# Nanobody mutations at the interface with BolA-like protein 3

Target, BolA-like protein 3 from Heterotrichida: MALRIFRLVRSFSIELRVIEKIKKNLDDNAKIDVVDLSGGCGAMLQIKVSSDKFKGLTVVQQHRLVNKCIEGEDLHGFRLETSSLS

Starting nanobody, numbered sequentially along the chain: QVQLVESGGGLVQAGASLRLSCAASGSISISSDIYMGWYRQAPGKQRELVAAINLNTGATNYADSVKGRFTISRDRAKNMVYLQMNSLKPEDTAVYYCNFLAVSPNRVIDSWGQGTQVTVSS

Predicted starting complex, target first:
Amino acid sequence: MALRIFRLVRSFSIELRVIEKIKKNLDDNAKIDVVDLSGGCGAMLQIKVSSDKFKGLTVVQQHRLVNKCIEGEDLHGFRLETSSLS
Amino acid sequence: QVQLVESGGGLVQAGASLRLSCAASGSISISSDIYMGWYRQAPGKQRELVAAINLNTGATNYADSVKGRFTISRDRAKNMVYLQMNSLKPEDTAVYYCNFLAVSPNRVIDSWGQGTQVTVSS
Repeated sequence: MALRIFRLVRSFSIELRVIEKIKKNLDDNAKIDVVDLSGGCGAMLQIKVSSDKFKGLTVVQQHRLVNKCIEGEDLHGFRLETSSLS
Repeated sequence: QVQLVESGGGLVQAGASLRLSCAASGSISISSDIYMGWYRQAPGKQRELVAAINLNTGATNYADSVKGRFTISRDRAKNMVYLQMNSLKPEDTAVYYCNFLAVSPNRVIDSWGQGTQVTVSS
């Protein structure tokens, strides 16, 4: 029941699709915050991801992991902010 | 950013009760549709939904395995949820994670707690 409700909500927007891909391909426990900076057009996203999978990685390596997770989305632009969970 | 603080886990005998709490704090938009709930993960198993509640409406959902034994409730003013776990069984042993999902027209926040261990011994 709850899973089906979440699936309906999660398939509705680009923000939710990005979150789903990061959870599936990187870390199901990640803290994720996605904001559409383009006023709802989806042309520019701010993507913040905190994950224990980033522990010991440089910022470049962290961003590479996130980019790989979302490479299937046709995003015109996005900004990444990554951190390890403390 | 949303911070989640979980509490209430522990070691108990089969048949006992526990109450888990999860408080969400930080920048939370009043206009967001907010879902909070509990997932659990036992060693070697995939994470599964236990119970969820919509903070705005009070609508609830439960996994079949916990219906009648677990009750999720909310304190909307404090952005808190509680999971009352009665008639605990050894198969309820897992790490329990609080989840916070806020959805608004231009933003989605999906956040997780650090987890709290629940161990039920026979």

All structures here are computed, and every binding outcome is inferred from them rather than measured.

## The CDR contacts

Step 1. Should Y35L/R107K be adopted, the target is predicted to be held more weakly. In the parent sequence, Y35 of CDR1 rests against target F6, while R107 of CDR3 forms a salt bridge with target D33 and lies against target V35. The variant has no reliable pose, and the mutations' effects cannot be separated.

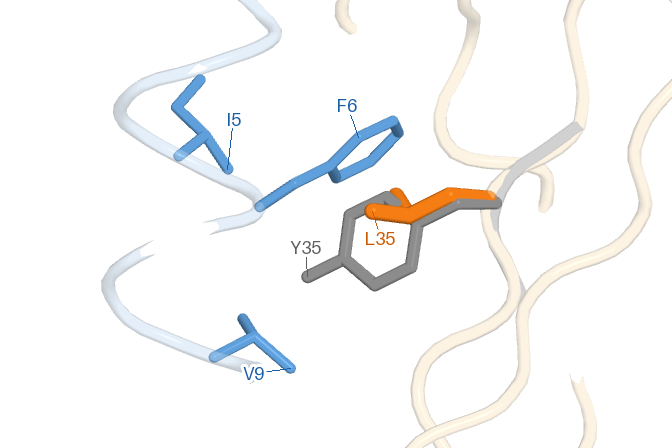
Y35L overlaid on the parent pose near target I5, F6 and V9, with the old side chain gray, the new one orange and target residues blue. Each close-up shows one of several predicted models, with close polar atoms joined by dashes; the description keeps to bonds found in a majority of the models.

Step 2. As a variant of the parent sequence, N61M/L101M/R107K is a weaker predicted binder. N61 of CDR2 ordinarily meets target M1 and A2, and L101 of CDR3 meets target F6. The new pose is again uncertain. R107K recurs, which casts suspicion on lysine without isolating it.

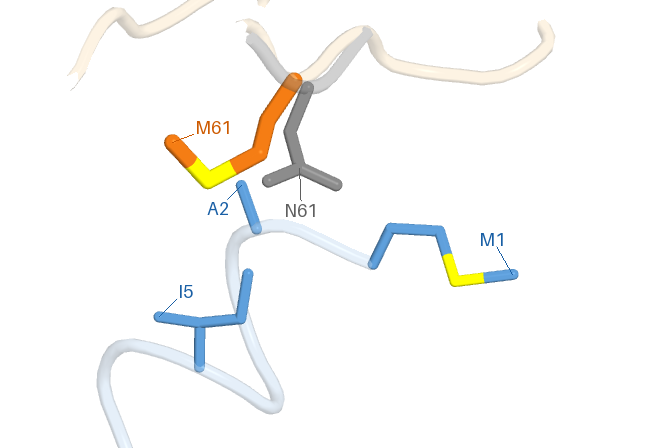
N61M overlaid on the parent pose near target M1, A2 and I5.

Step 3. With Y35F/D110H installed, the nanobody is expected to prove an inferior binder. Position 35 loses its hydroxyl, and position 110 loses the carboxylate that pairs with target K23 beside I19. Losing that salt bridge may contribute, but no dependable structure emerges to show it.

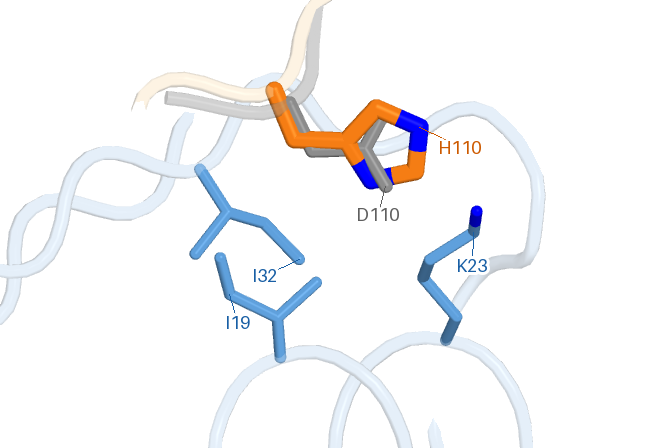
D110H overlaid on the parent pose near target I19, K23 and I32.

## CDR3 along the target's strand and helix

Step 4. Should R107M be adopted alone, the modelled hold on the target weakens. Methionine could still lie against target V35 but cannot form a salt bridge with target D33. Although the new pose is unresolved, this single mutation suggests that arginine's charged group matters.

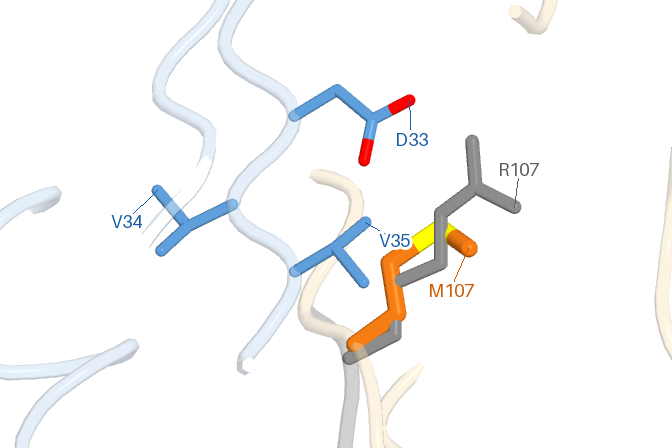
R107M overlaid on the parent pose near target D33, V34 and V35.

Step 5. L101P/N106K/D110Y is computed to be a weaker binder than the parent sequence. It alters the leucine against target F6 and the residues whose backbones hydrogen-bond to target D36 and I32. Proline could distort CDR3, but without a trustworthy pose the cause remains open.

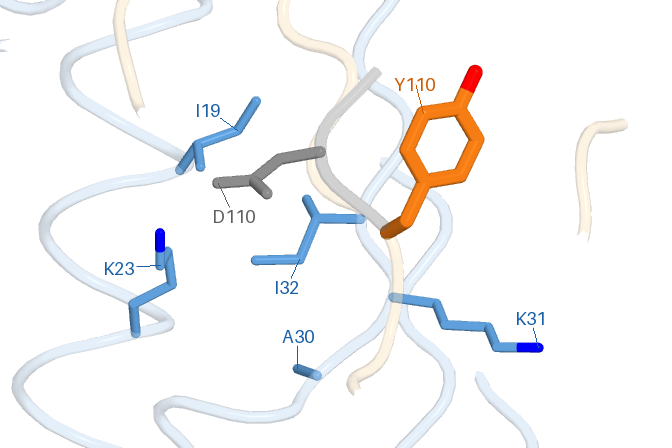
D110Y overlaid on the parent pose near target I19, K23 and I32.

Step 6. With D33Q/D110Y installed, the nanobody is predicted to be a superior binder, and this becomes the parent sequence. Binder position 33, in CDR1, makes no persistent contact before or after. Y110 trades the salt bridge with target K23 for a hydrogen bond, keeps the backbone pairing with I32, and packs against I32 as well as I19 and K23. Binder W112 loses touch with K23. The ring plausibly suits this partly nonpolar site, though Q33 may also contribute.

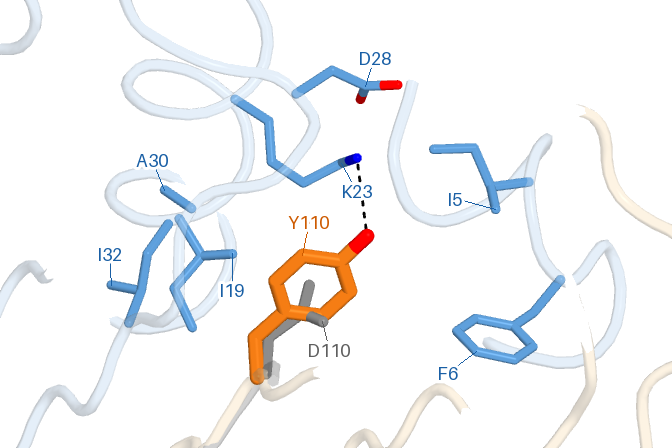
D110Y beside target I19, K23 and I32.

Step 7. Should V108A be adopted, the target is expected to be held about equally tightly, so the parent sequence stands. Alanine retains the backbone hydrogen bond to target V34 and the contacts with helix residues E15 and L16, but no longer reaches I19. Binder V103 now meets L16, perhaps compensating.

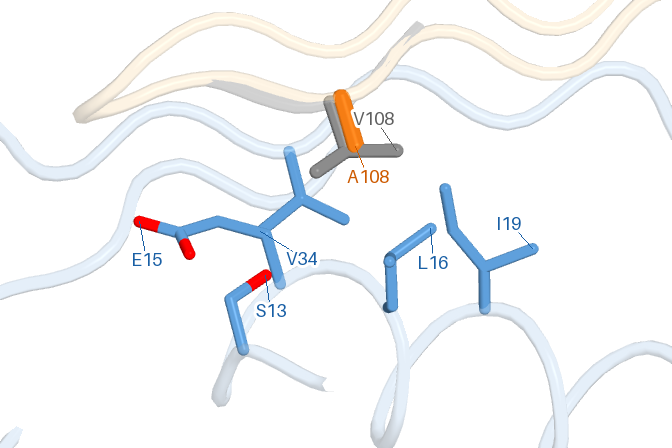
V108A beside target E15, L16, I19 and V34.

Step 8. As a variant of the parent sequence, G37V/V108Y/Y110D is a far weaker predicted binder. It enlarges binder G37, which only grazes target F6, puts a bulky ring where V108 meets the target helix, and removes the tyrosine beside target I32. Crowding and lost packing are both plausible, but the pose is too uncertain to decide.

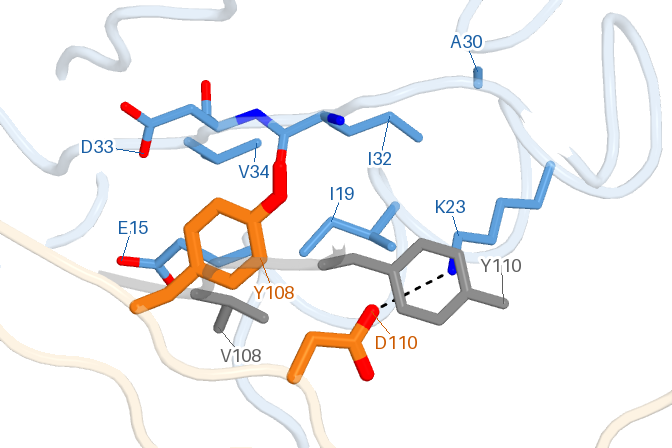
V108Y and Y110D overlaid on the parent pose near target E15, I19, K23 and I32.

Step 9. With N61Q/N106R/V108A installed, the nanobody is computed to be a superior binder and becomes the parent sequence. Q61 keeps the contact that N61 now makes with target L8, and adds packing and a hydrogen bond to the backbone of R7. R106 preserves the backbone pairing with target D36, lies along D36, G39 and G40, and hydrogen-bonds to the G39 backbone. A108 behaves as before, and Y110 gains target I5. Since V108A alone was neutral, the longer polar side chains are the likelier contributors.

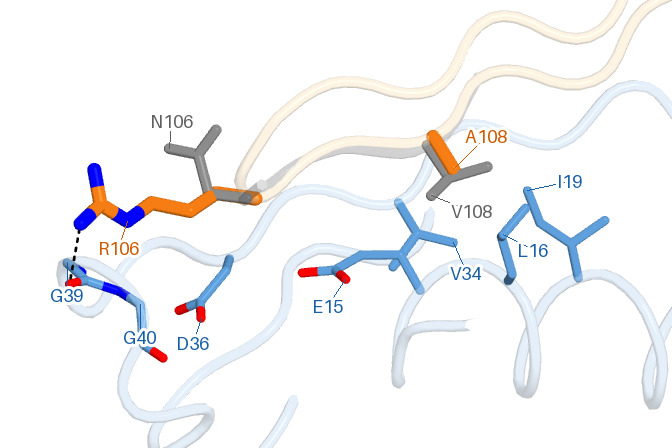
V108A and N106R beside target E15, L16, D36, G39 and G40.

## CDR1, CDR2 and the target's N-terminal segment

Step 10. Should A59G be adopted, the predicted hold on the target weakens. This CDR2 alanine only brushes target L8, and glycine makes no lasting contact. Binder Y35 and A52 switch from target F6 to I5, Y110 gains F6, and Q61 loses its hydrogen bond to R7. Added loop flexibility may underlie this rearrangement.

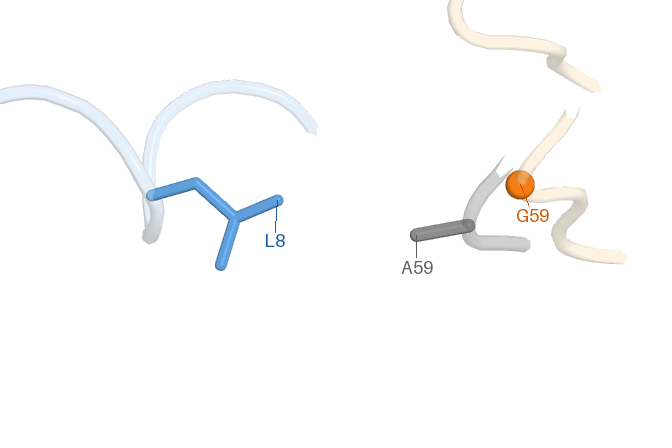
A59G beside target L8.

Step 11. As a variant of the parent sequence, Y35V is a stronger predicted binder and is carried forward. Valine keeps target L8 and V9 and exchanges F6 for I5. Binder Q33 gains a hydrogen bond to the target R10 backbone and framework L49 meets L3 and R4, while A52 loses F6 and Q61 loses R7. A compact nonpolar side chain may let this segment settle more favorably. Leucine and phenylalanine were tried only in combinations, so their own effects are unknown.

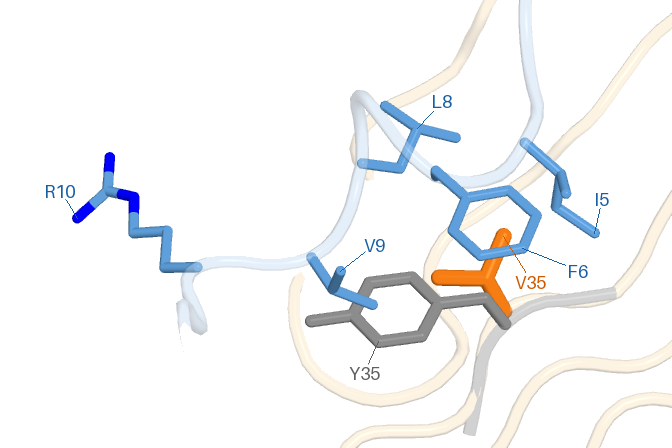
Y35V beside target I5, F6, L8 and V9.

Step 12. With V35Y/N54G/V103K installed, the nanobody is expected to be a greatly inferior binder. The pose shifts: Y35 and binder N99 miss target I5, and Q33 loses its bond to R10. G54 lacks the side chain that hydrogen-bonded to the target L8 backbone. K103 keeps target L16 and gains a salt bridge with E15 but gives up V9. The new ion pair apparently cannot offset the combined losses, which include reversing the favorable Y35V.

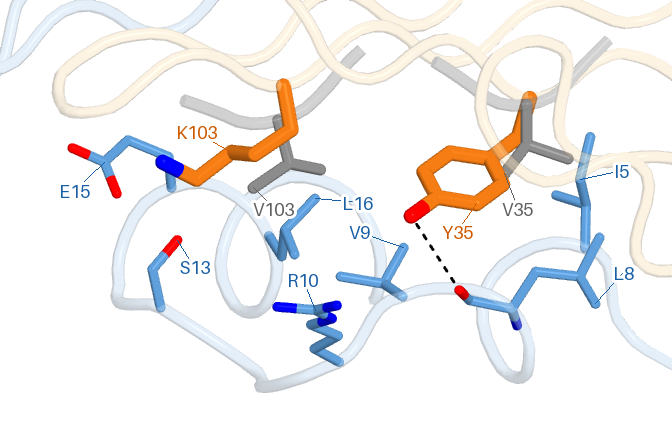
V35Y and V103K beside target I5, L8, V9, E15 and L16.

Step 13. Should Q33E/A102S/S111T be adopted, the target is predicted to be held more tightly, making this the parent sequence. Binder E33 retains the hydrogen bond to the target R10 backbone, adds bonds to the backbone and side chain of S11, and packs against V9 and R10. S102 stays clear of the target, and T111, like serine, only grazes K31. Elsewhere, binder V103 gains target S11, I109 gains target D33 and Y110 bonds to the D28 backbone, while R47 loses its bond to N29. The carboxylate, a good hydrogen-bond acceptor, is the likeliest contributor but is not tested alone.

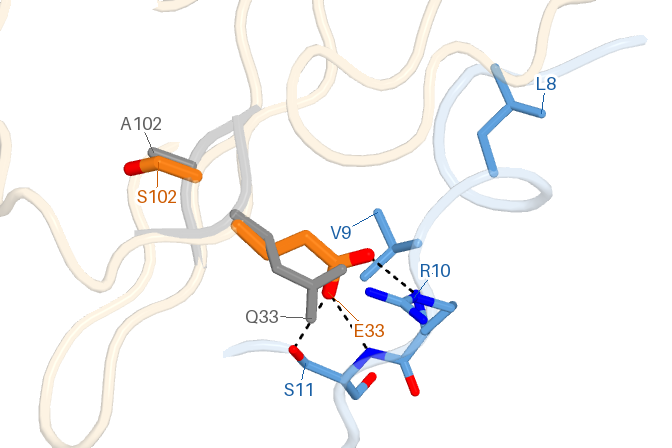
Q33E and A102S with target L8, V9, R10 and S11.

Step 14. E33Q/A52G/R107D is computed to be a far weaker binder than the parent sequence. Q33 keeps target R10 but loses V9 and S11, and G52 loosens alanine's contact with I5. D107 still meets target V35 but replaces the salt bridge with a like charge near target D33. Neighboring R106 and I109 also lose contacts. Repulsion would fit the R107M result, although all three mutations may contribute.

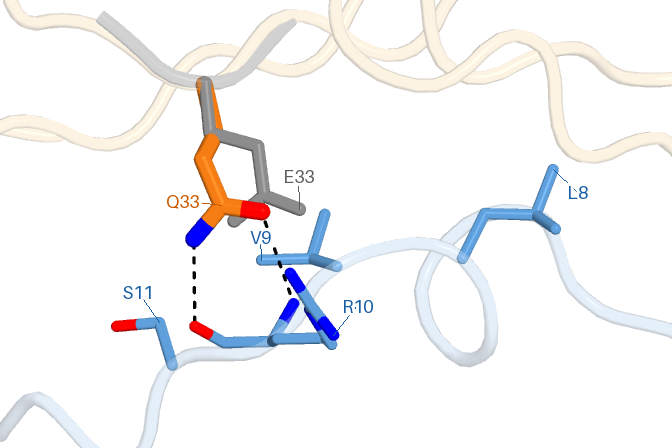
E33Q beside target V9, R10 and S11.

Step 15. With Q61A installed, the nanobody is predicted to be a roughly equivalent binder, and Q61 stays. Alanine maintains the contact with target L8 and adds L3. The glutamine amide, no longer bonded to R7, appears dispensable in this background.

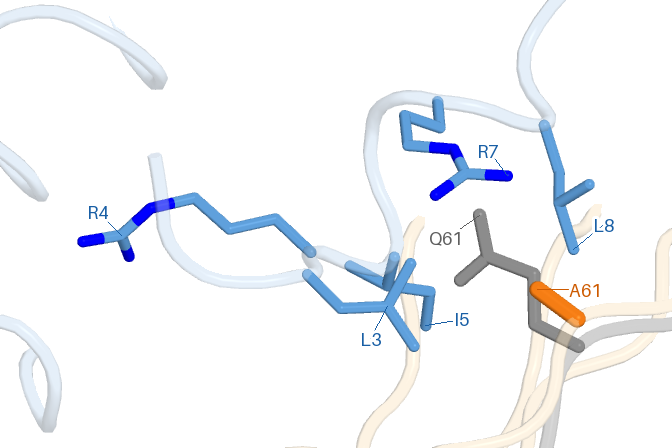
Q61A beside target L3 and L8.

## CDR3 beside target K31 and D33

Step 16. Should T111N be adopted, the modelled hold on the target is about the same, so T111 remains. Asparagine packs against target K31 where threonine only skims it, but the fuller contact brings no evident benefit.

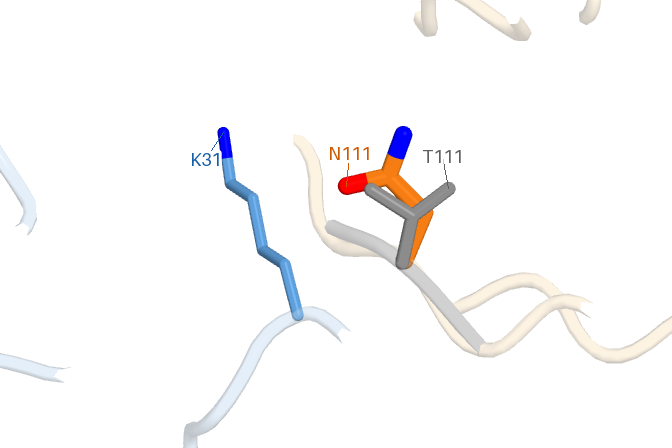
T111N beside target K31.

Step 17. As a variant of the parent sequence, I109L is predicted to bind about equally well and is not retained. Both isomers rest against target D33, suggesting that branching matters little here. Y110 loses its hydrogen bond to the target D28 backbone without apparent cost.

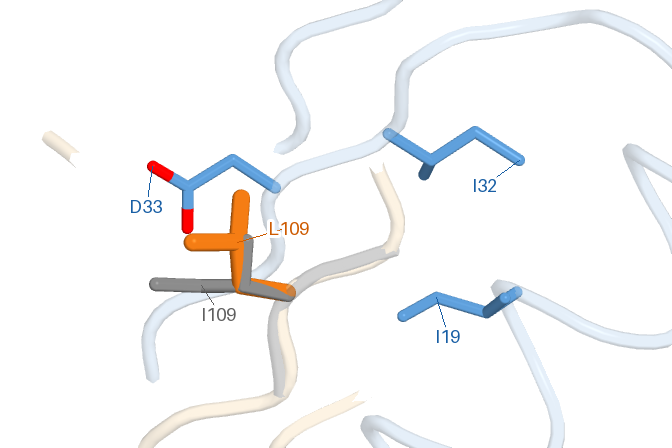
I109L beside target I19, I32 and D33.

## The whole interface

The best design, from step 13, carries D33E/Y35V/N61Q/A102S/N106R/V108A/D110Y/S111T. It has a confidently modelled interface and is predicted to bind far better than the starting nanobody.

Its sequence is: QVQLVESGGGLVQAGASLRLSCAASGSISISSEIVMGWYRQAPGKQRELVAAINLNTGATQYADSVKGRFTISRDRAKNMVYLQMNSLKPEDTAVYYCNFLSVSPRRAIYTWGQGTQVTVSS

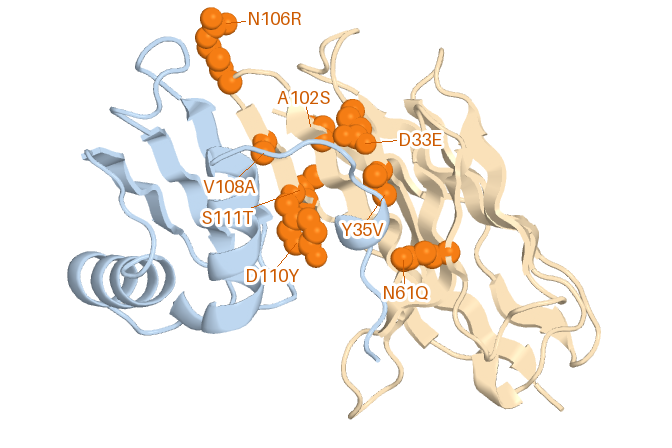
The final complex, with the target pale blue, the binder pale orange and side chains that differ from the start as orange spheres.

The predictions favor a CDR3 whose backbone at 106, 108 and 110 pairs with target D36, V34 and I32. Arginine at 107, opposite target D33, has the clearest support, since methionine alone weakens predicted binding. Tyrosine at 110 against target I19, K23 and I32, and arginine at 106 along G39 and G40, are favored within combinations. Position 108 accepts alanine or valine, while 61, 109 and 111 tolerate the alternatives tried singly.

Against the target's N-terminal segment, the models favor compact, nonpolar valine over tyrosine at binder position 35, and alanine over glycine at 59. The best design also offers hydrophobic L101 to target I5, F6, V9 and L16, and polar E33 and N54 to the stretch from L8 to S11. The predictions argue against removing or reversing the charge at 107 and, less certainly because other mutations accompany them, against bulk at 37 or 108, proline at 101, lysine at 103 or 107, and glycine at 52 or 54.